Antibody substitutions against the KH-like domain of GTPase Der

A helical phenylalanine, touched by both antibody chains, marks this site on the KH-like domain of GTPase Der from Lactobacillus delbrueckii subsp. bulgaricus. All structures and outcomes here are computed predictions, and none is a laboratory measurement.

Target: QRIQSSVLNDLLLEASRLVPAPMVKGKRLRVYYMTQVKTNPPTFVVFCNDPELMHFSYQRFLINQLRENFDFTGTPIKILPRKRK

Starting Fv: VH: QVQLVQSGAEVKKPGSSVKVSCKASGYTFTDYNIHWVRQAPGQGLEWMGIIETYSGTTYYNQRFKGRVTITADESTSTAYMELSSLRSEDTAVYYCARNMLDTIALDYWGQGTLVTVSS VL: DIVMTQTPLSLSVTPGQPASISCRSSQSDKYLKPLAEYHWYLQKPGQSPQLLIYKVSNRASGVPDRFSGSGSGTDFTLKISRVEAEDVGVYYCMQDFLSTVTFGQGTKLEIK

Predicted starting complex, target first:
Amino acid sequence: QRIQSSVLNDLLLEASRLVPAPMVKGKRLRVYYMTQVKTNPPTFVVFCNDPELMHFSYQRFLINQLRENFDFTGTPIKILPRKRK
Amino acid sequence: QVQLVQSGAEVKKPGSSVKVSCKASGYTFTDYNIHWVRQAPGQGLEWMGIIETYSGTTYYNQRFKGRVTITADESTSTAYMELSSLRSEDTAVYYCARNMLDTIALDYWGQGTLVTVSS
Amino acid sequence: DIVMTQTPLSLSVTPGQPASISCRSSQSDKYLKPLAEYHWYLQKPGQSPQLLIYKVSNRASGVPDRFSGSGSGTDFTLKISRVEAEDVGVYYCMQDFLSTVTFGQGTKLEIK
């Protein structure tokens, strides 16, 4: 299944309202947008200010939001943080 | 059937390093992340870190302050944990464990590897 | 640093009787609650740990229904409705939060 980036970014906006990105070592993760780059396994690039701030609990939260809105039952979902220039 | 088979017991001197292997089978290795957890004799469980097998990204328990390095080799479906600058208090059983898909819970564990650091 | 506190640390139970183990997390930030999850493991004598309960109340595959988990906020409970001899071992709660995993100190369950 391939999901359009506009749909993913509506989801990302709603997810950010539910749980604000926490501060890690005095720096706050800023997530800018998400796009799907692969379907097997479903793989999503998340553009952010600093990939080192993407802690695994926030990745799990994003994966759960994807699973609540799309049928990925029993399918691994991959999140790849990338720095936005 | 999912299996995590670890390398054998080791005896090490203080100041040296140890590298423990964890070979996974029965599932697609890059679909699931791998944790390392240790247990000193008579003590509880202590989390050491995790590797995301798809990306190579790692997260570590700060208590080890760069002494631990976790790696993975997709071609052999094997994760590794290396602990450097060994001390007598590093004597423990070291476990690898597989992370479930939907949560950070450890559904399959290796048999454990005893590392003894003789002072 | 998160601390997971288990009570009791040791429990001696007559077969067929119930047992209850509590776990409390020092993490209290209500706005970050969705970034924390809680799980339970059993380590039988001489064995590796095994997952019992994930996400507070979900039994792992193959875990008998006499095991149940509950809780909210920072307080969580594992219950065994009728203890059997095979339940002997050390029970650990575990929290994952941000990029850290923390285990409780363990509760040893023995048969009287």

HC and LC mark the binder's heavy and light chains, each numbered sequentially; residues without a chain label are the target's. Initially, HC Trp47, HC Ile50, HC Tyr59, HC Ile104 and LC Ser99 surround that phenylalanine, Phe56. Each mutant is compared with the template, the best design so far.

The first mutant combines HC Thr57Arg, where threonine has no lasting contact, with LC Pro34Tyr, where proline touches Val19. Within the binder, these changes greatly increase predicted affinity, and the mutant becomes the template. The arginine hydrogen-bonds to Gln59 and meets Pro81, the tyrosine covers Leu18, Val19 and Phe61, and LC Tyr31 gains Val19 and Pro20. Fuller burial of this hydrophobic patch may contribute.

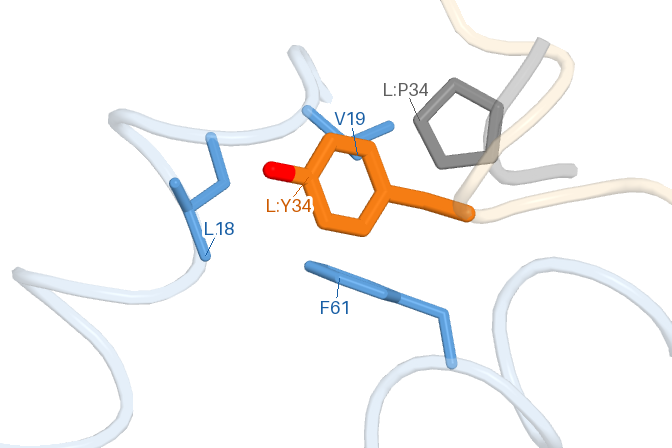
LC Pro34Tyr, with the old side chain gray, the new one orange, and target Leu18, Val19 and Phe61 blue. Throughout, dashed lines are the polar contacts of just the one model drawn; the text follows the consensus of the predictions, so the two can differ.

HC Tyr54Asp replaces a ring that lies against Lys78 and Leu80 and bonds to the Ile79 backbone. LC Asp96Leu replaces an acid touching Phe56 and salt-bridged to Arg60. Through these substitutions, predicted affinity falls steeply. HC Asp54 pairs with Lys78 but loses Ile79 and Leu80, while LC Leu96 keeps only Phe56. The new charge pair apparently cannot repay the losses.

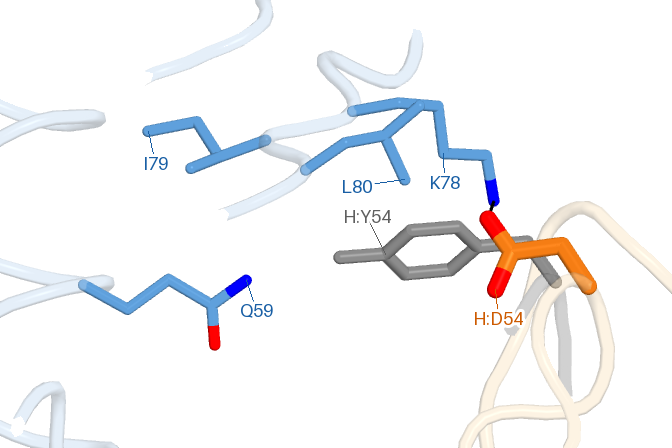
HC Tyr54Asp beside target Gln59, Lys78, Ile79 and Leu80.

LC Asp96Trp changes the same Arg60 partner, alongside LC Leu98Tyr, whose leucine touches His55. With both, modelled affinity falls. The tryptophan lies against Phe56, Ser57 and Arg60 without a salt bridge; the tyrosine leaves His55 but keeps the backbone bonds to Ser57. Bulk seems a poor replacement for polar pairing.

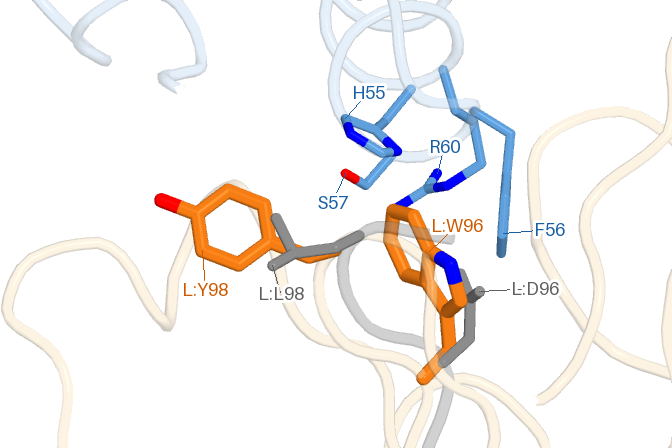
LC Leu98Tyr and LC Asp96Trp with target His55, Phe56, Ser57 and Arg60.

LC Leu32Phe alters a residue with no stable contact, and LC Tyr34Ile the ring over Leu18, Val19 and Phe61. If both are introduced, the predicted verdict is little change. The phenylalanine stays unengaged and the isoleucine reaches only Val19, suggesting that a smaller hydrophobe can serve.

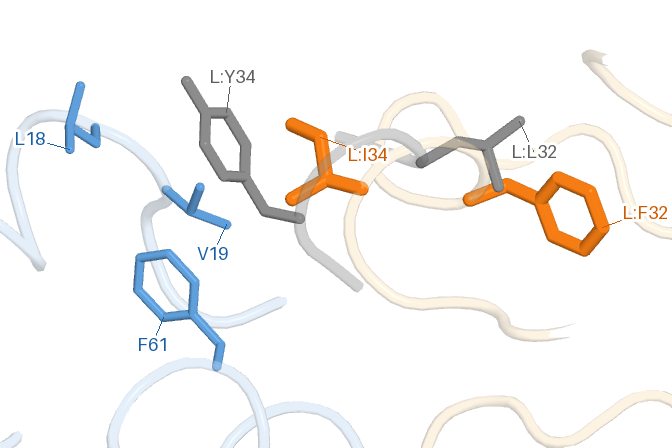
LC Tyr34Ile and LC Leu32Phe with target Leu18, Val19 and Phe61.

The binder is next changed by LC Tyr31Leu, at a ring touching Val19 and Pro20, and LC Tyr34Asp, on the same patch. What follows for modelled binding is probably impairment. The leucine shifts to Pro22 and the aspartate touches only Val19, where a charge is likely unwelcome.

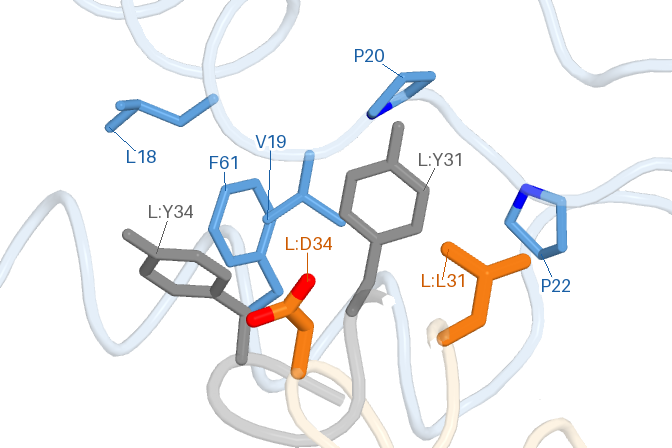
LC Tyr31Leu and LC Tyr34Asp with target Leu18, Val19, Pro20, Pro22 and Phe61.

LC Tyr34Phe alone removes the hydroxyl from the ring covering Leu18, Val19 and Phe61. The change does not appreciably alter predicted affinity. Phenylalanine covers the same residues, so the hydroxyl appears dispensable.

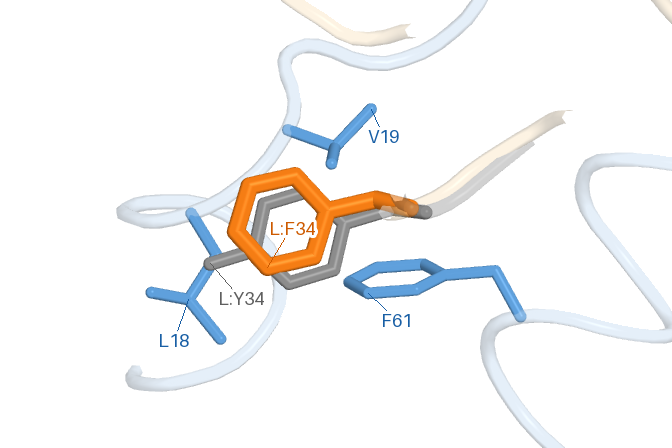
LC Tyr34Phe beside target Leu18, Val19 and Phe61.

HC Thr30Asp changes a residue with a backbone hydrogen bond to Lys78, and LC Ser99Asp one resting against Phe56. Through this pair, predicted affinity rises, giving a new template. HC Asp30 only grazes Lys78, which now forms a salt bridge with HC Asp31, and LC Asp99 meets His55. Acids plausibly suit these neighbors, though neither substitution is isolated.

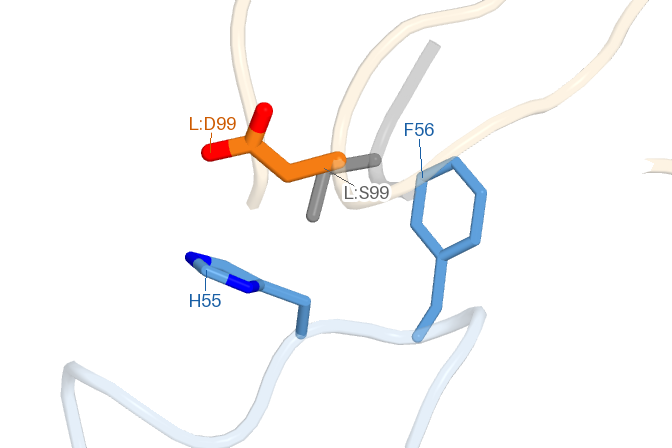
LC Ser99Asp beside target His55 and Phe56.

HC Thr103Val, at a residue grazing Arg60, comes with LC Tyr34Pro, at the ring now on Val19 and Phe61. With these, expected affinity falls. Valine makes no lasting contact, proline keeps only Val19, and HC Asp102 loses its salt bridge to Arg67. Proline may cover the patch poorly or constrain the loop.

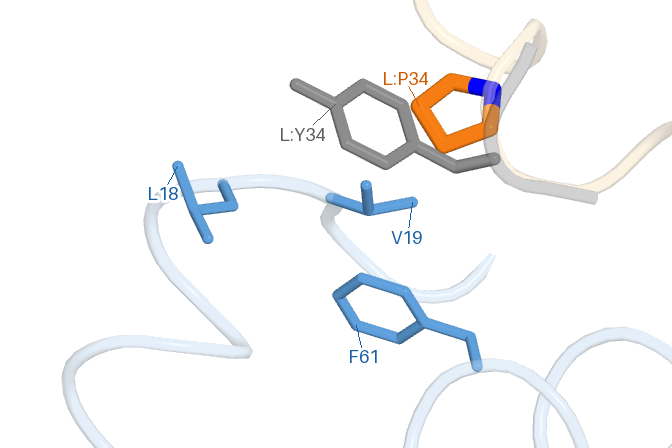
LC Tyr34Pro beside target Leu18, Val19 and Phe61.

HC Glu52Gln changes a hydrogen-bond partner of Gln59, and HC Thr103Asn the residue at the fringe of Arg60. If both are introduced, the computed verdict is slight improvement, and they join the template. Both positions keep their contacts while others shift nearby, leaving the gain without a clear explanation.

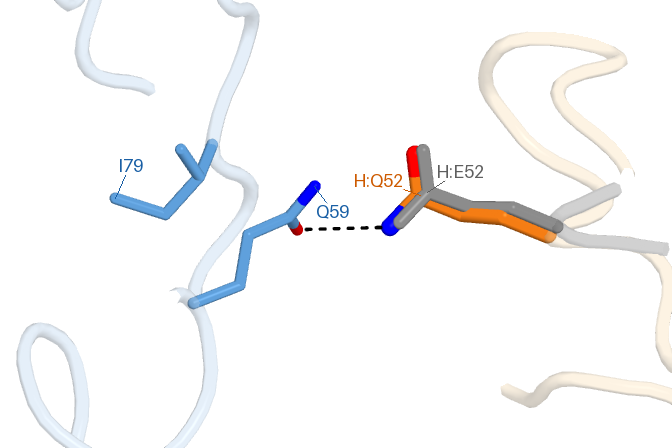
HC Glu52Gln with target Gln59 and Ile79.

The binder is changed by HC Asp31Ile and LC Asp96Tyr, replacing acids paired with Lys78 and Arg60 respectively. What follows is severe impairment of predicted binding. Isoleucine retains a contact with Pro76, while tyrosine turns to Ser57 and leaves Phe56 and Arg60. Since HC Asp30 takes over Lys78, the loss at Arg60 is the likelier cost.

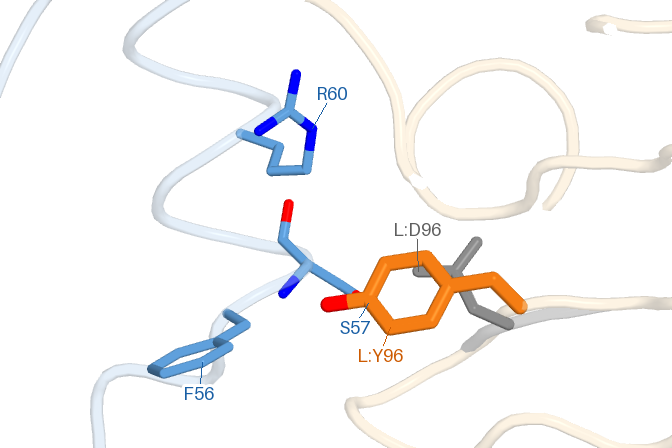
LC Asp96Tyr beside target Phe56, Ser57 and Arg60.

HC Arg57Thr reverts an arginine that now touches Pro81 and bonds to the Pro51 backbone. The change leaves predicted affinity about the same, and the template keeps arginine. Threonine makes no steady contact, which suggests that the first mutant owes more to LC Pro34Tyr.

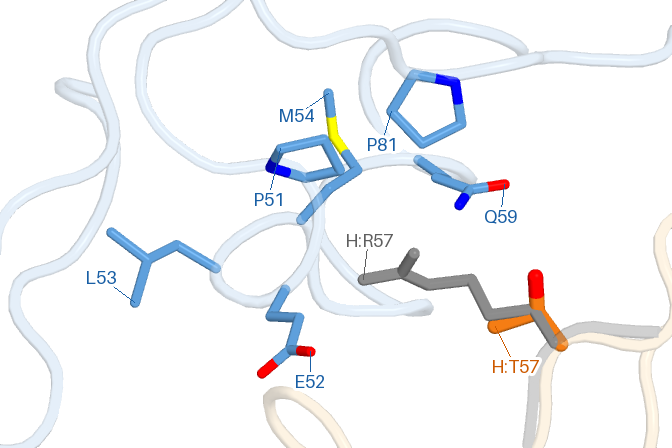
HC Arg57Thr with target Pro51, Met54, Gln59 and Pro81.

LC Asp96Gln puts an amide in place of the acid contacting Phe56 and Arg60. Through this substitution, modelled affinity rises slightly, and it is carried forward. Glutamine keeps Phe56 and hydrogen-bonds to Ser57 and Arg60, so polar pairing seems sufficient without a charge.

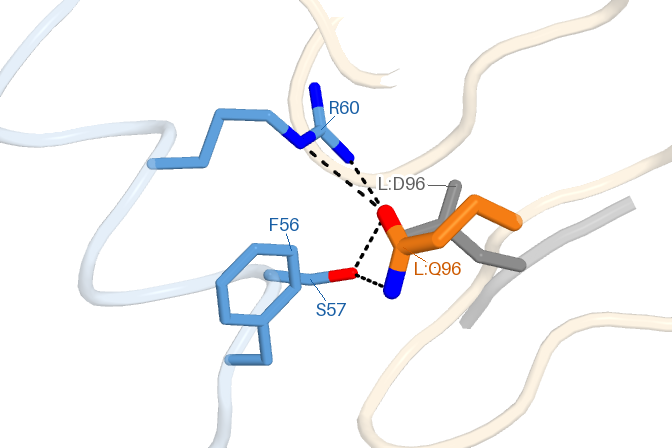
LC Asp96Gln beside target Phe56, Ser57 and Arg60.

LC Ala36Trp enlarges a residue that just brushes Arg60. With it, predicted affinity falls. Tryptophan finds no stable contact, LC Tyr31 leaves Val19 and Pro20, and LC Glu37 sits less closely against Arg60. The large ring may displace its own loop.

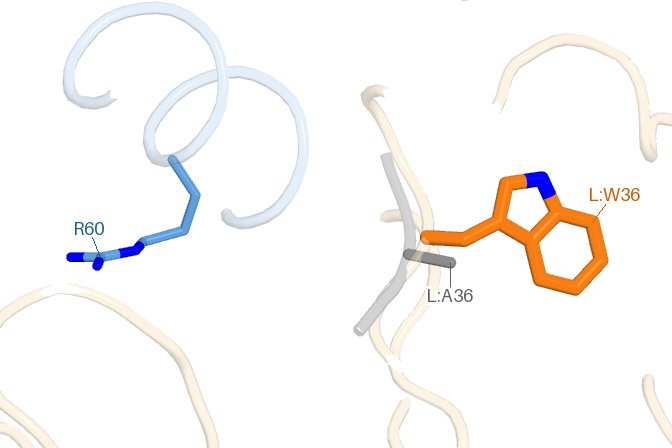
LC Ala36Trp with target Arg60.

HC Tyr54Gly removes the ring along Lys78, Ile79 and Leu80, while LC Ala36Tyr enlarges the alanine near Arg60. If both are introduced, the predicted verdict is severe impairment. Glycine loses the ring's contacts, and the new tyrosine merely skims Arg60. Lost packing and added bulk could both contribute.

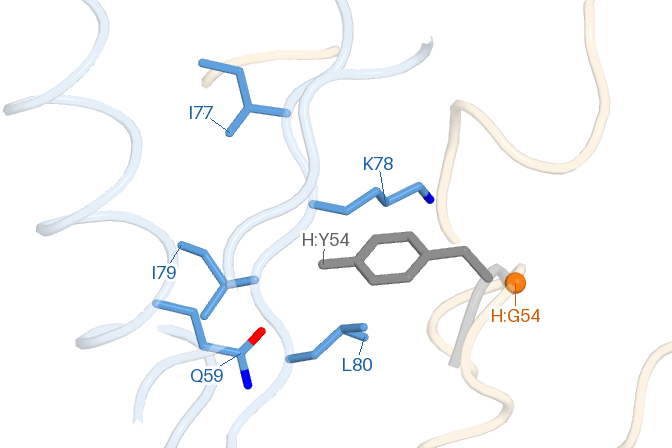
HC Tyr54Gly with target Lys78, Ile79 and Leu80.

The binder is changed by HC Gln52Glu and LC Gln96Asp, reverting amides bonded to Gln59 and to Ser57 and Arg60 respectively. What follows for computed binding is little net effect, and the template stands. Glutamate keeps Gln59 and aspartate restores the Arg60 salt bridge, so any advantage of the amides looks marginal.

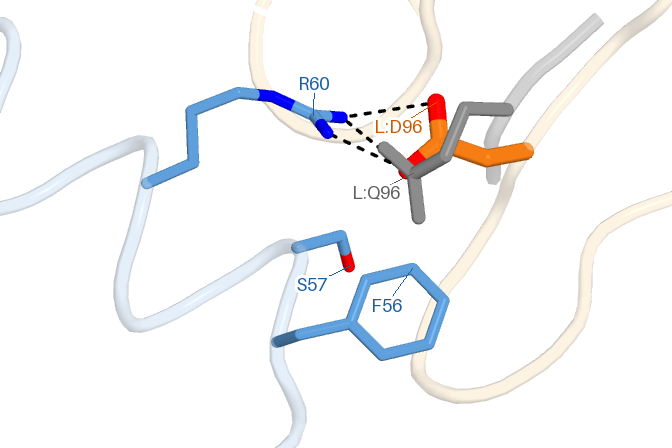
LC Gln96Asp beside target Phe56, Ser57 and Arg60.

HC Asp31Tyr replaces an acid contacting Pro76 and Lys78, and LC Leu98Gly a side chain on His55. Together they scarcely alter predicted affinity. Tyrosine trades the salt bridge for contact with Pro41 and keeps Pro76. Glycine preserves the backbone bonds to Ser57, perhaps that position's main contribution.

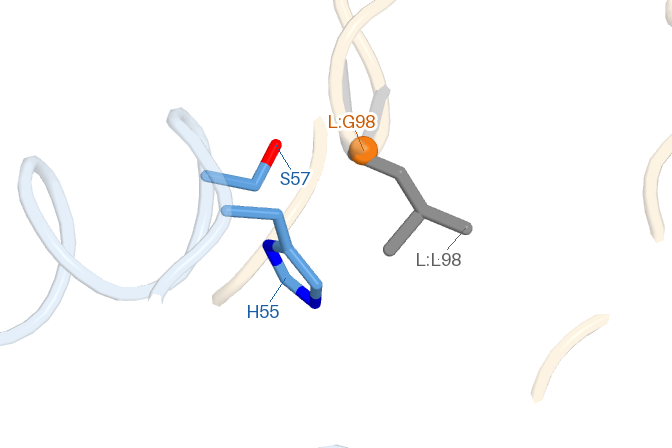
LC Leu98Gly with target His55 and Ser57.

LC Asp99Leu replaces an acid that touches His55 and now bonds to the Phe56 backbone. Through this substitution alone, expected affinity falls sharply. Leucine keeps His55 but cannot make that bond, probably leaving a backbone group unsatisfied at the start of the helix.

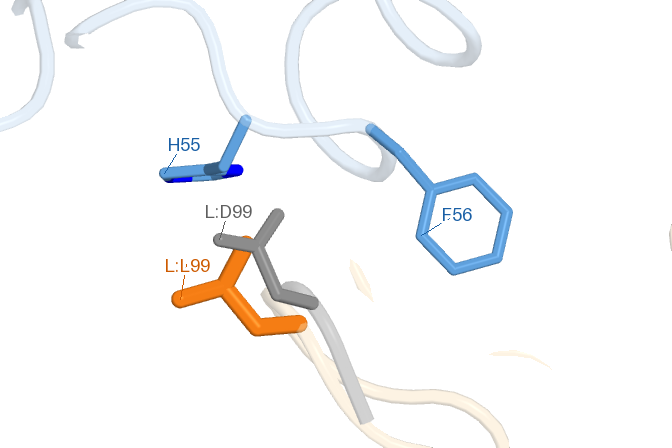
LC Asp99Leu beside target His55 and Phe56.

HC Tyr54Phe changes the residue bonded to the Ile79 backbone, and LC Tyr34Pro the ring over Leu18, Val19 and Phe61. With both, predicted affinity falls. Phenylalanine touches Thr43, Lys78 and Leu80 without that bond, and proline reaches only Val19. Either loss could be responsible.

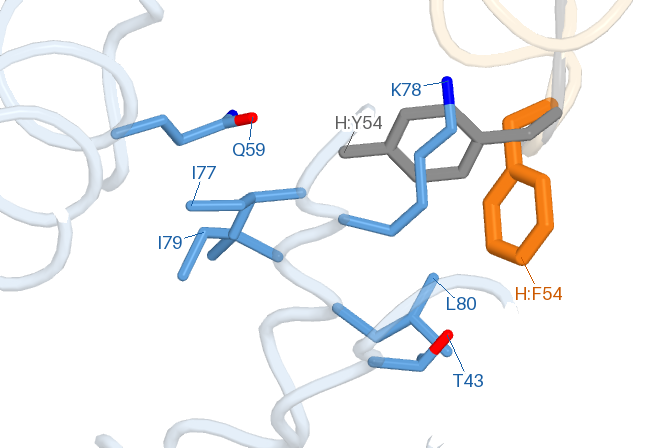
HC Tyr54Phe with target Thr43, Lys78, Ile79 and Leu80.

The best design is the template established by LC Asp96Gln. It also carries HC Thr30Asp, HC Glu52Gln, HC Thr57Arg, HC Thr103Asn, LC Pro34Tyr and LC Ser99Asp. It is predicted to bind far better than the start, with a confidently modelled interface.

Final Fv: VH: QVQLVQSGAEVKKPGSSVKVSCKASGYTFDDYNIHWVRQAPGQGLEWMGIIQTYSGRTYYNQRFKGRVTITADESTSTAYMELSSLRSEDTAVYYCARNMLDNIALDYWGQGTLVTVSS VL: DIVMTQTPLSLSVTPGQPASISCRSSQSDKYLKYLAEYHWYLQKPGQSPQLLIYKVSNRASGVPDRFSGSGSGTDFTLKISRVEAEDVGVYYCMQQFLDTVTFGQGTKLEIK

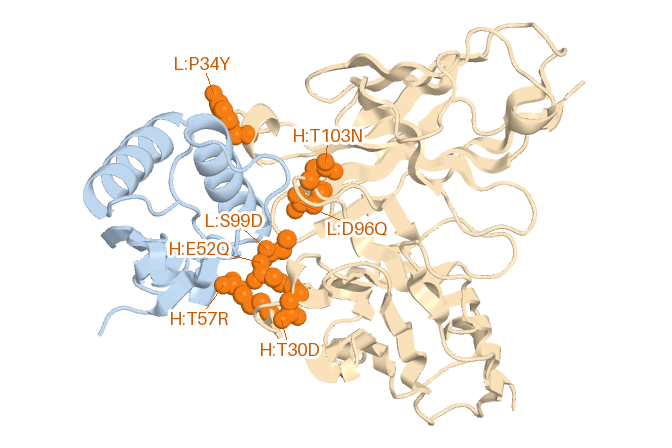
The final complex, with the target pale blue, the binder pale orange, and side chains that differ from the start as orange spheres.

The predictions favor hydrophobic cover at the flanks of this site and polar partners around Phe56, whose ring is held by HC Ile50, HC Tyr59 and HC Ile104. The Leu18, Val19 and Phe61 patch suits tyrosine or phenylalanine at LC position 34, with isoleucine apparently tolerated. The strand from Lys78 to Leu80 appears to prefer HC Tyr54, although that residue is never changed alone. In the center, the models favor LC Asp99 against the Phe56 backbone and glutamine or aspartate at LC position 96 facing Arg60, alongside LC Glu37. HC positions 31 and 57 and the side chain at LC position 98 look more permissive.

The predictions argue against leucine at LC position 99 and large rings at LC position 36. On the evidence of paired substitutions, they also disfavor hydrophobic or aromatic residues at LC position 96, small residues at HC position 54, and proline or probably aspartate at LC position 34.